Nanobody design against a Pseudanabaena HEAT repeat protein

The target was a HEAT repeat domain-containing protein from an unclassified Pseudanabaena, possibly a single domain of it: MNYSETLLKLCILGLKGDDPVVQQSAISNLGQLANTPYADSALEIILEVANSKKVTVRVQVASALRNFEDPRVESALVKLRNDSDYRVVAATLEWLT

The starting binder was this nanobody, numbered sequentially along its chain: QVQLQESGGGLVQAGGSLRLSCAASGGTFSTKVMAWFRQAPGKAREFAAGISSNGGSTDYEDSVKGRFTISRDNAKNTMYLQMNSLKPEDTAVYYCAANPYIPGSTLDEEELYLYWGKGTQVTVSS

Folding the sequences together gives this model.
């Protein structure tokens, strides 16, 4: 099993937990896979947590999406730009400027 | 994010058949690996059957091979489990589960499944 496959599995396990620091780190690491053969799997996992009830997770999702070039990124950013929390909206606006 | 709803469970006599369905909504179904897990009374939940996103690969727990058939219809966002020649030991709550494909993973890795249905009871009487 190579490093990137192990990393994907660890990120899923971290996201299933309840520690916001671990969850943020998992999303950041997934974002770093954008220029690898694992980019599609990483993006799918990020998008599955884009609706998290945790603001910190949604902020990190908005940040990680910047690394990907995929039509699904635009759809996700539209939703995050309309987020009820200003920190999430701000994260999407930095990407647009 | 995908939401999963099982149906088709019930009471059946040994030797009978049931077909379970798992309907998906609220996300992309066609890119997800899908599986059925089951939990018998007093036992840990265990893998029963899995299917790749395009349906080209399937896997089965040894005790159900030849009796159970997993299938999917991506146009209807639904996965199925045809259960034939049912035995009392097949009695369990059956759960539908889903996850994005991860290269190098196998279909039976329960810990990797992010989405789970609430389960449907299957009871096989002697």
């Amino acid at each position: 099993m190579n490093y990137s496959e192990t990393l994907l599995k660890l990120c899923i396990l971290g996201l299933k937990g309840d520690d916001p620091v671990v969850q943020q780190s998992a999303i950041s690491n997934l974002g770093q896979l954008a220029n690898t053969p694992y980019a599609d799997s990483a993006l799918e996992i990020i998008l599955e947590v884009a609706n998290s009830k945790k603001v910190t997770v949604r902020v990190q999702v908005a940040s990680a999406l910047r690394n990907f070039e995929d039509p699904r990124v635009e759809s996700a950013l539209v939703k995050l730009r309309n987020d009820s929390d200003y920190r999430v909206v701000a994260a999407t606006l930095e990407w647009l400027t | 994010q995908v939401q999963l709803q099982e149906s088709g469970g019930g009471l059946v006599q040994a030797g009978g058949s049931l077909r379970l369905s798992c309907a998906a909504s609220g996300g992309t179904f066609s890119t997800k690996v899908m599986a059925w897990f089951r939990q018998a009374p007093g036992k840990a939940r265990e893998f029963a059957a899995g299917i790749s996103s395009n349906g080209g690969s399937t896997d089965y727990e040894d005790s159900v091979k030849g009796r159970f058939t997993i299938s999917r219809d991506n146009a209807k966002n639904t996965m199925y489990l045809q259960m034939n020649s049912l035995k009392p030991e097949d009695t369990a709550v059956y759960y539908c589960a889903a996850n994005p494909y991860i290269p190098g993973s196998t279909l039976d890795e329960e810990e990797l499944y992010l989405y789970w249905g609430k389960g449907t009871q299957v009871t096989v009487s002697s």

All structures and binding outcomes described here came from computation, and none was measured.

Trial 1. The replacements Lys32→Tyr in the binder's CDR1 and Gly104→Ala in its CDR3 were together predicted to diminish binding sharply relative to the starting design. Lys32 had formed a salt bridge with the target's Glu48, while Gly104 had only grazed the target's Glu5 and Lys9. The variant could not be placed reliably on the target. Losing the charge pair was a plausible cause, although the added methyl group at 104 could also have mattered.

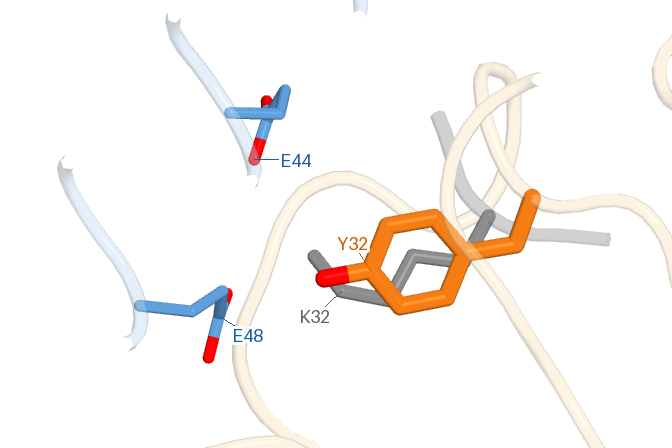
Lys32→Tyr near the target's Glu44 and Glu48, with the old side chain in gray, the new one in orange and target residues in blue. Only one of the repeated predictions is pictured each time, with dashes for its possible hydrogen bonds; the discussion ignores those that don't recur across predictions.

Trial 2. Pro100→Asp, in CDR3, was predicted to be strongly deleterious. The proline ring had rested against the target's Glu44, and without it no convincing complex emerged. Aspartate would have brought a negative charge up to an acidic stretch of helix, so repulsion was a reasonable inference.

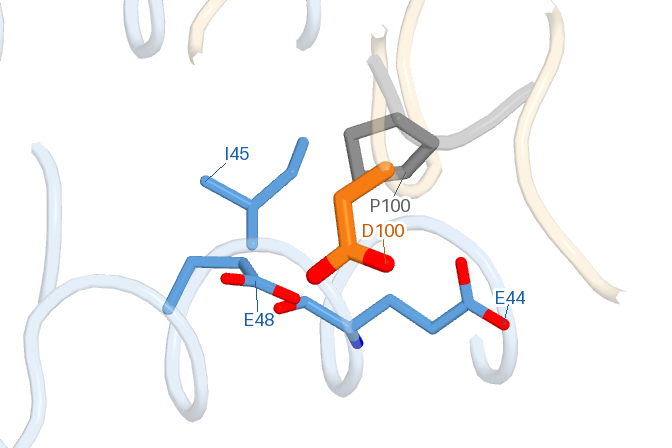
Pro100→Asp beside the target's Glu44, Ile45 and Glu48, with the variant overlaid on the earlier design's pose.

Trial 3. Tyr115→Phe, at the end of CDR3, was predicted to boost binding greatly. The tyrosine had lain against the target's Glu48 and hydrogen-bonded to both its side chain and its backbone. Phenylalanine kept only the packing, but the binder's N-terminus now engaged: Gln1 made a backbone-to-backbone hydrogen bond with Glu48, and further backbone hydrogen bonds linked Gln1 to the target's Asn51 and Val2 to Glu48. The binder's Ile102 lost its contact with the target's Ile12. Removing the hydroxyl apparently freed Glu48 for better partners, and this variant became the working design.

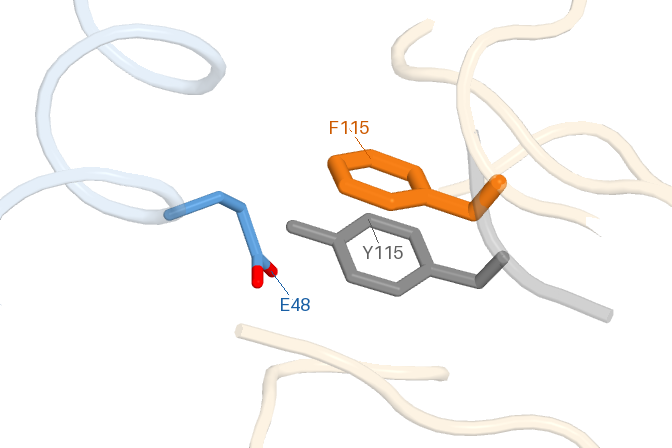
Tyr115→Phe next to the target's Glu48.

Trial 4. With Tyr113→Phe in CDR3, binding was predicted to diminish steeply. Tyr113 had been linked to the target's Lys16 by a backbone hydrogen bond, which phenylalanine could in principle also have made, yet the variant found no dependable binding position. The contacts did not explain this. Perhaps the hydroxyl helped to hold the loop in shape.

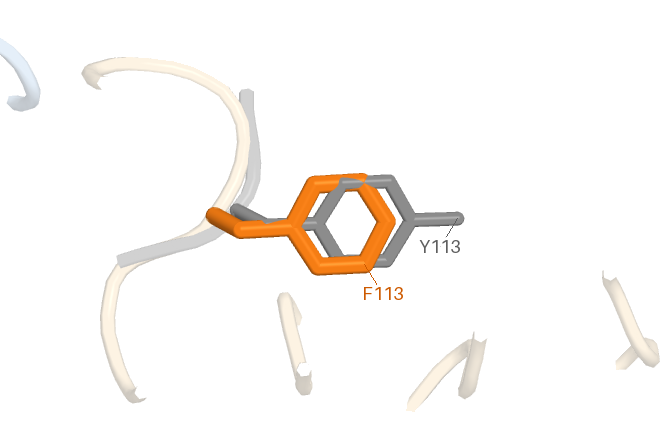
Tyr113→Phe, with the variant overlaid on the earlier design's pose and no target residue near enough to show.

Trial 5. Three neighboring CDR3 replacements, Leu112→Asp, Tyr113→Trp and Leu114→Trp, were predicted to be highly deleterious as a set. On the target, Leu112 had leaned on Lys9, Tyr113 had bonded to Lys16, and Leu114 had nestled among Ile12, Leu15 and Lys16. The modelled complex was now uncertain. Aspartate gave up a nonpolar surface and the tryptophans may have been too bulky, but their effects could not be separated.

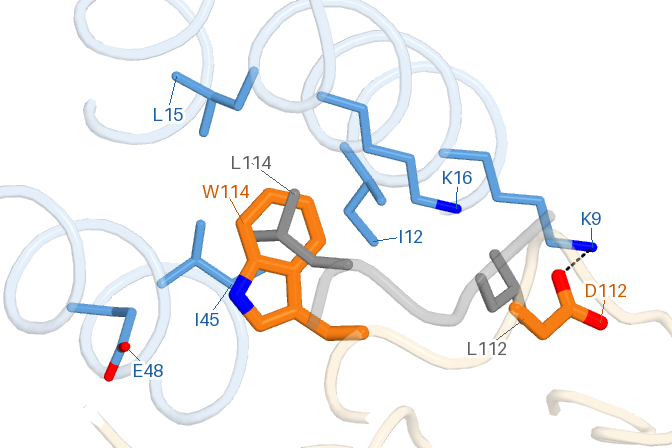
Leu112→Asp and Leu114→Trp with the target's Lys9, Ile12, Leu15, Lys16, Ile45 and Glu48.

Trial 6. Lys32→Tyr, this time alone, was predicted to diminish binding severely. In the working design the lysine both lay along the target's Glu48 and paired with its charge. With tyrosine, no trustworthy arrangement of the two proteins was found. This replacement was therefore damaging without any change at 104, probably because a neutral ring could not supply the positive charge that this acidic patch favored.

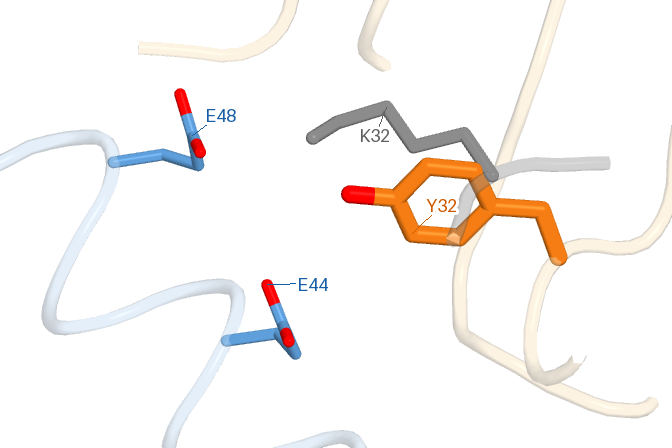
Lys32→Tyr facing the target's Glu44 and Glu48.

Trial 7. The CDR3 combination of Pro100→Tyr, Gly104→Leu and Leu114→Ile was predicted to be very deleterious. Pro100 had sat against the target's Glu44 and Ile45, Gly104 had brushed Glu5, and Leu114 had covered Ile12, Leu15 and Lys16. The variant had no well-defined place on the target. Two small residues had grown and a third had changed shape, so crowding or a distorted loop seemed possible, with no single replacement identifiable as the cause.

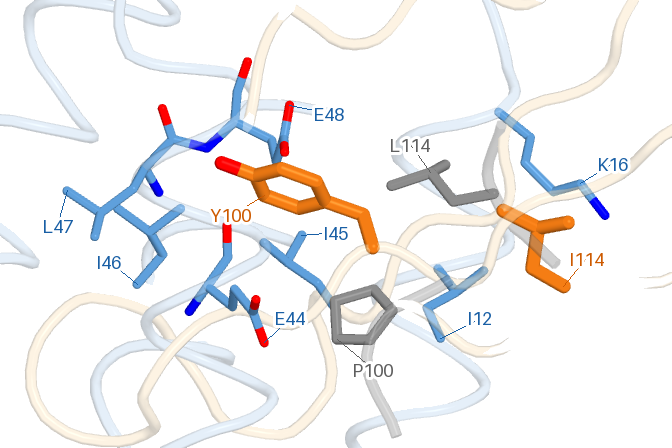
Pro100→Tyr and Leu114→Ile near the target's Ile12, Lys16 and Glu44 through Glu48, with the variant overlaid on the earlier design's pose.

Trial 8. Pairing Thr28→Asn in CDR1 with Tyr113→Phe was predicted to diminish binding heavily. The original residues had made backbone hydrogen bonds, Thr28 with the target's Glu48 and Tyr113 with its Lys16, and the variant gave no credible complex. Because Phe113 had done the same alone, the trial said little about asparagine at 28.

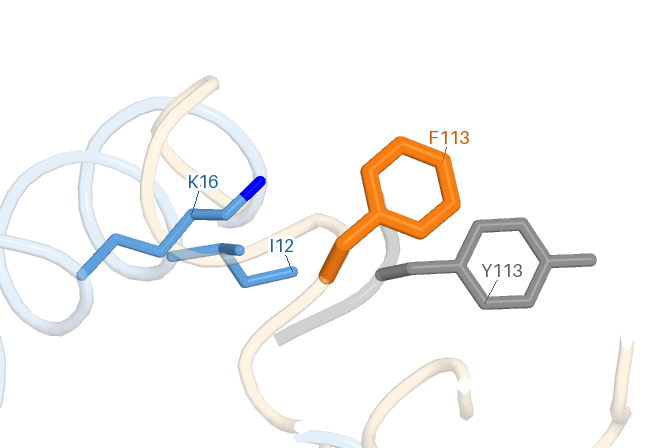
Tyr113→Phe with the target's Ile12 and Lys16, the variant overlaid on the earlier design's pose.

Trial 9. Gly27→Ser in CDR1, together with Leu114→Ile, was predicted to be markedly deleterious. Ser27 made a hydrogen bond to the target's Glu48, which glycine had hardly reached. Ile114 kept the target's Ile12 and picked up Ile45, but let go of Leu15 and Lys16. Elsewhere, the binder's Ile102 traded the target's Tyr38 for Ile12, and the backbone hydrogen bonds from Gln1 to Asn51 and from Thr28 to Glu48 disappeared. The new contacts seemed not to repay these losses, though either replacement could have driven the rearrangement.

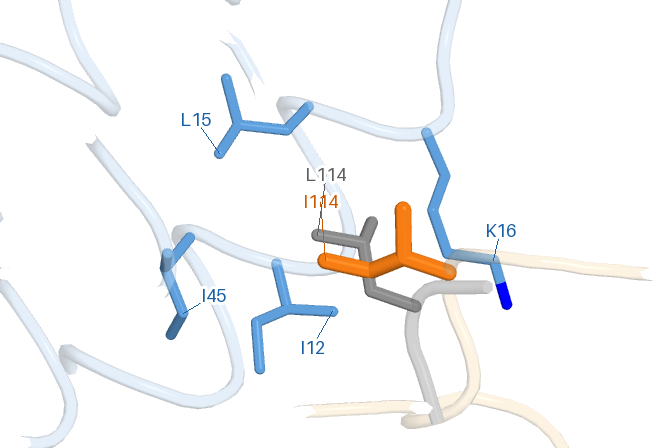
Leu114→Ile among the target's Ile12, Leu15, Lys16 and Ile45.

Trial 10. For Leu114→Glu, the prediction was that binding would diminish drastically. Leucine's contacts with the target's Ile12, Leu15 and Lys16 gave way to an unresolved binding mode. Glutamate might have seemed a natural partner for Lys16, but the site was largely hydrocarbon, as is much of a lysine side chain. Burying a carboxylate there probably cost more than a charge pair could return.

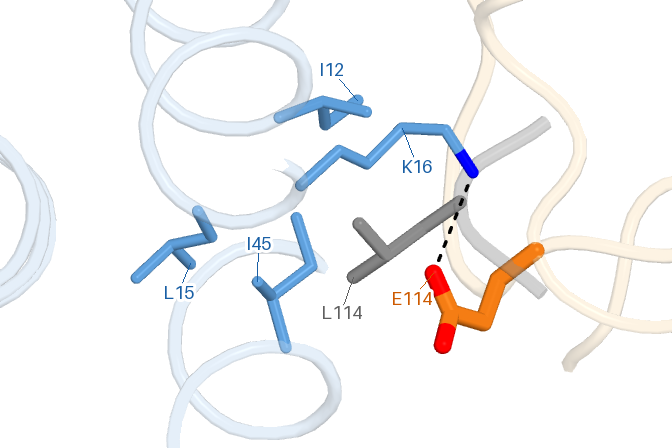
Leu114→Glu among the target's Ile12, Leu15, Lys16 and Ile45.

Trial 11. Thr31→Ser, in CDR1, was predicted to be neutral. Threonine had hydrogen-bonded to the target's Glu44, whereas serine made only glancing contact with it. That bond evidently contributed little, perhaps because water could readily take its place. The working design kept Thr31.

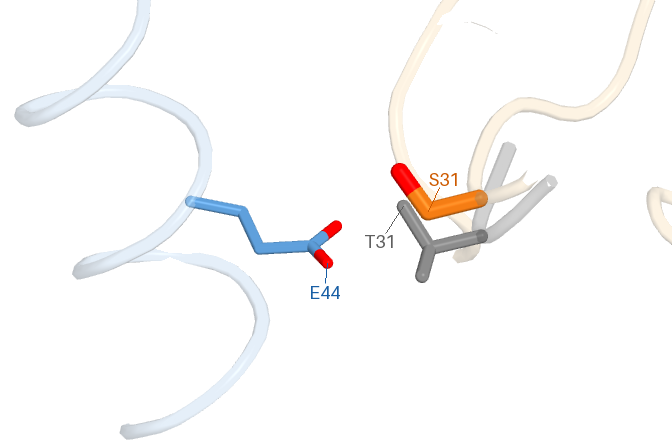
Thr31→Ser beside the target's Glu44.

Trial 12. Tyr101→His and Tyr113→Trp, both in CDR3, were jointly predicted to be severely deleterious. The tyrosines had made backbone hydrogen bonds with the target's Ser41 and Lys16, respectively, and the variant could not be positioned with any certainty. Position 113 was a suspect, given its sensitivity to phenylalanine, but the histidine's share remained unknown.

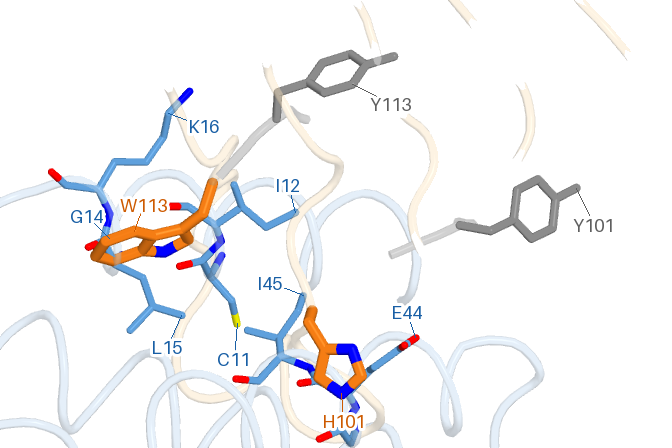
Tyr101→His and Tyr113→Trp near target residues including Ile12, Leu15, Lys16, Glu44 and Ile45, with the variant overlaid on the earlier design's pose.

Trial 13. The CDR3 replacements Pro100→Val, Ser105→Ala and Leu107→Phe were predicted to be beneficial. Valine preserved proline's packing against the target's Glu44 and Ile45 and extended it to Ser41, suggesting that a compact, nonpolar side chain suited this helix face. Positions 105 and 107 made no lasting contact with the target before or after, although they might have influenced the loop's shape. Valine thus offered the visible explanation but could not be credited alone. All three replacements entered the working design.

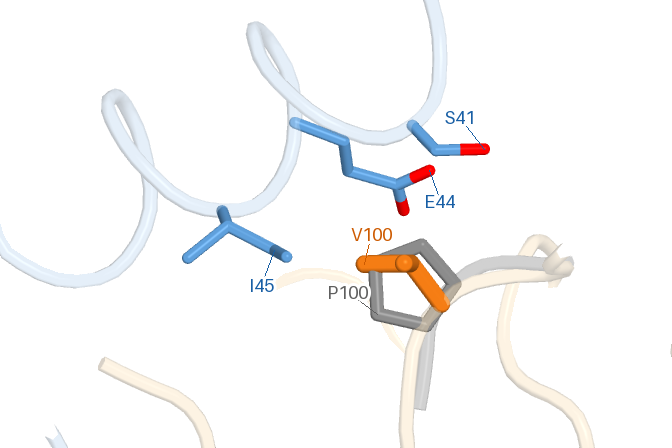
Pro100→Val against the target's Ser41, Glu44 and Ile45.

Trial 14. Phe115→Tyr, which restored the starting residue, was predicted to diminish binding substantially. Where phenylalanine had pressed against the target's Glu48, tyrosine only skimmed it. The binder's Gln1 and Val2 lost their backbone hydrogen bonds with Glu48, and Gln1 lost its packing there too. This mirrored trial 3 and supported the inference that the hydroxyl kept the N-terminus from settling onto the target.

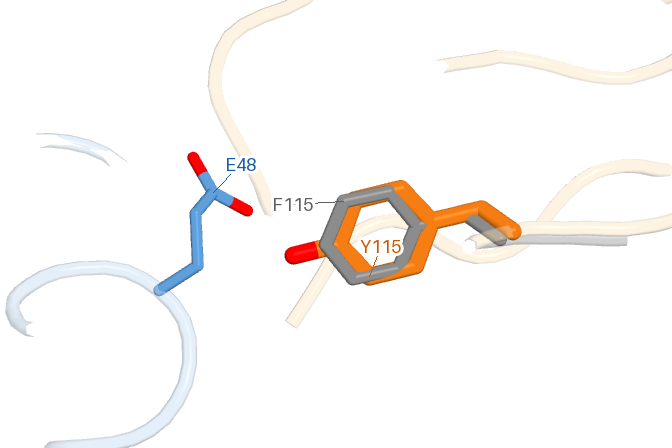
Phe115→Tyr next to the target's Glu48.

Trial 15. Gly104→Ala with Tyr113→Val was predicted to be strongly deleterious. Gly104's faint contact with the target's Glu5 and Tyr113's backbone hydrogen bond with Lys16 both vanished, and the binder adopted a different pose in which neither new residue consistently met the target. Both replacements could have reshaped CDR3, since glycine permits unusual backbone angles and valine branches close to the backbone.

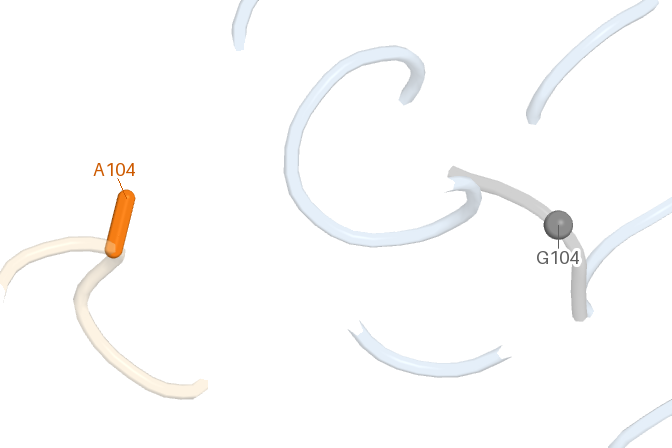
Gly104→Ala, with the old binder overlaid on the new pose and no target residue near enough to show.

Trial 16. Asn99→Arg and Tyr101→Asp, in CDR3, were together predicted to boost binding. Asn99 had lightly touched the target's Ile12 and Ile45, while arginine made no persistent target contact. Asp101 retained the backbone hydrogen bond to the target's Ser41, so that bond did not require an aromatic ring. The visible gain lay elsewhere, as the binder's Lys32 now rested against the target's Glu44. The contacts did not reveal which replacement helped or how, and both were carried forward.

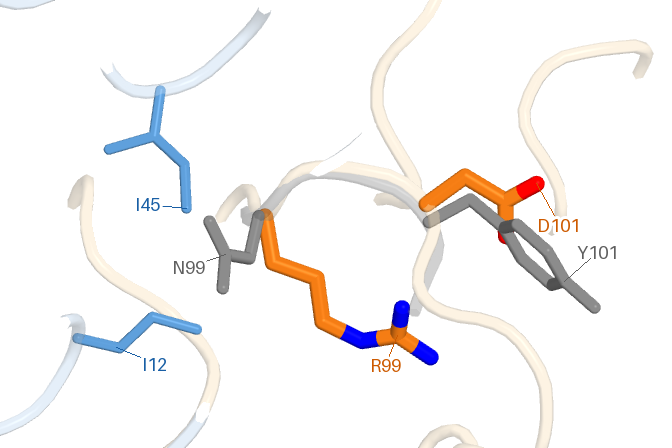
Asn99→Arg and Tyr101→Asp, shown with the target's Ile12 and Ile45.

The best design overall came from trial 16 and carried Asn99→Arg, Pro100→Val, Tyr101→Asp, Ser105→Ala, Leu107→Phe and Tyr115→Phe. It had a confidently modelled interface and was predicted to bind far better than the starting design.

Its sequence was: QVQLQESGGGLVQAGGSLRLSCAASGGTFSTKVMAWFRQAPGKAREFAAGISSNGGSTDYEDSVKGRFTISRDNAKNTMYLQMNSLKPEDTAVYYCAARVDIPGATFDEEELYLFWGKGTQVTVSS

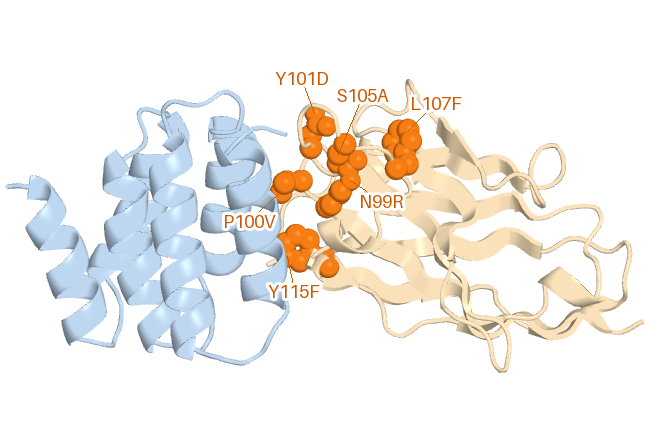
The final complex, with the target in pale blue, the binder in pale orange and the side chains that differ from the start as orange spheres.

At the target's acidic patch, the predictions favored a positive charge at binder position 32, where lysine ultimately formed salt bridges with both Glu44 and Glu48. They favored phenylalanine at 115, with the binder's Gln1, Val2 and Thr28 making backbone hydrogen bonds to Glu48. A compact, nonpolar residue at 100 suited the target's Ser41, Glu44 and Ile45, while position 31 accepted serine and position 101 kept its backbone bond as aspartate.

Along the neighboring helix, the predictions favored leucine at binder position 114, against the target's Leu15 and Lys16, and tyrosine at 113, which joined Glu111 in backbone hydrogen bonding to Lys16. The binder's Glu109 and Leu112 met the target's Lys9 with charge and packing, respectively. Its Ile102 and Pro103 supplied nonpolar contact with the target's Tyr38, and Ile102 also reached Leu8.

The predictions argued against tyrosine at binder positions 32 or 115, an acidic residue at 100 or 114, and even the removal of the hydroxyl at 113. Variants that enlarged Gly104 or put isoleucine or tryptophan at 114 also fared poorly, though always alongside other replacements.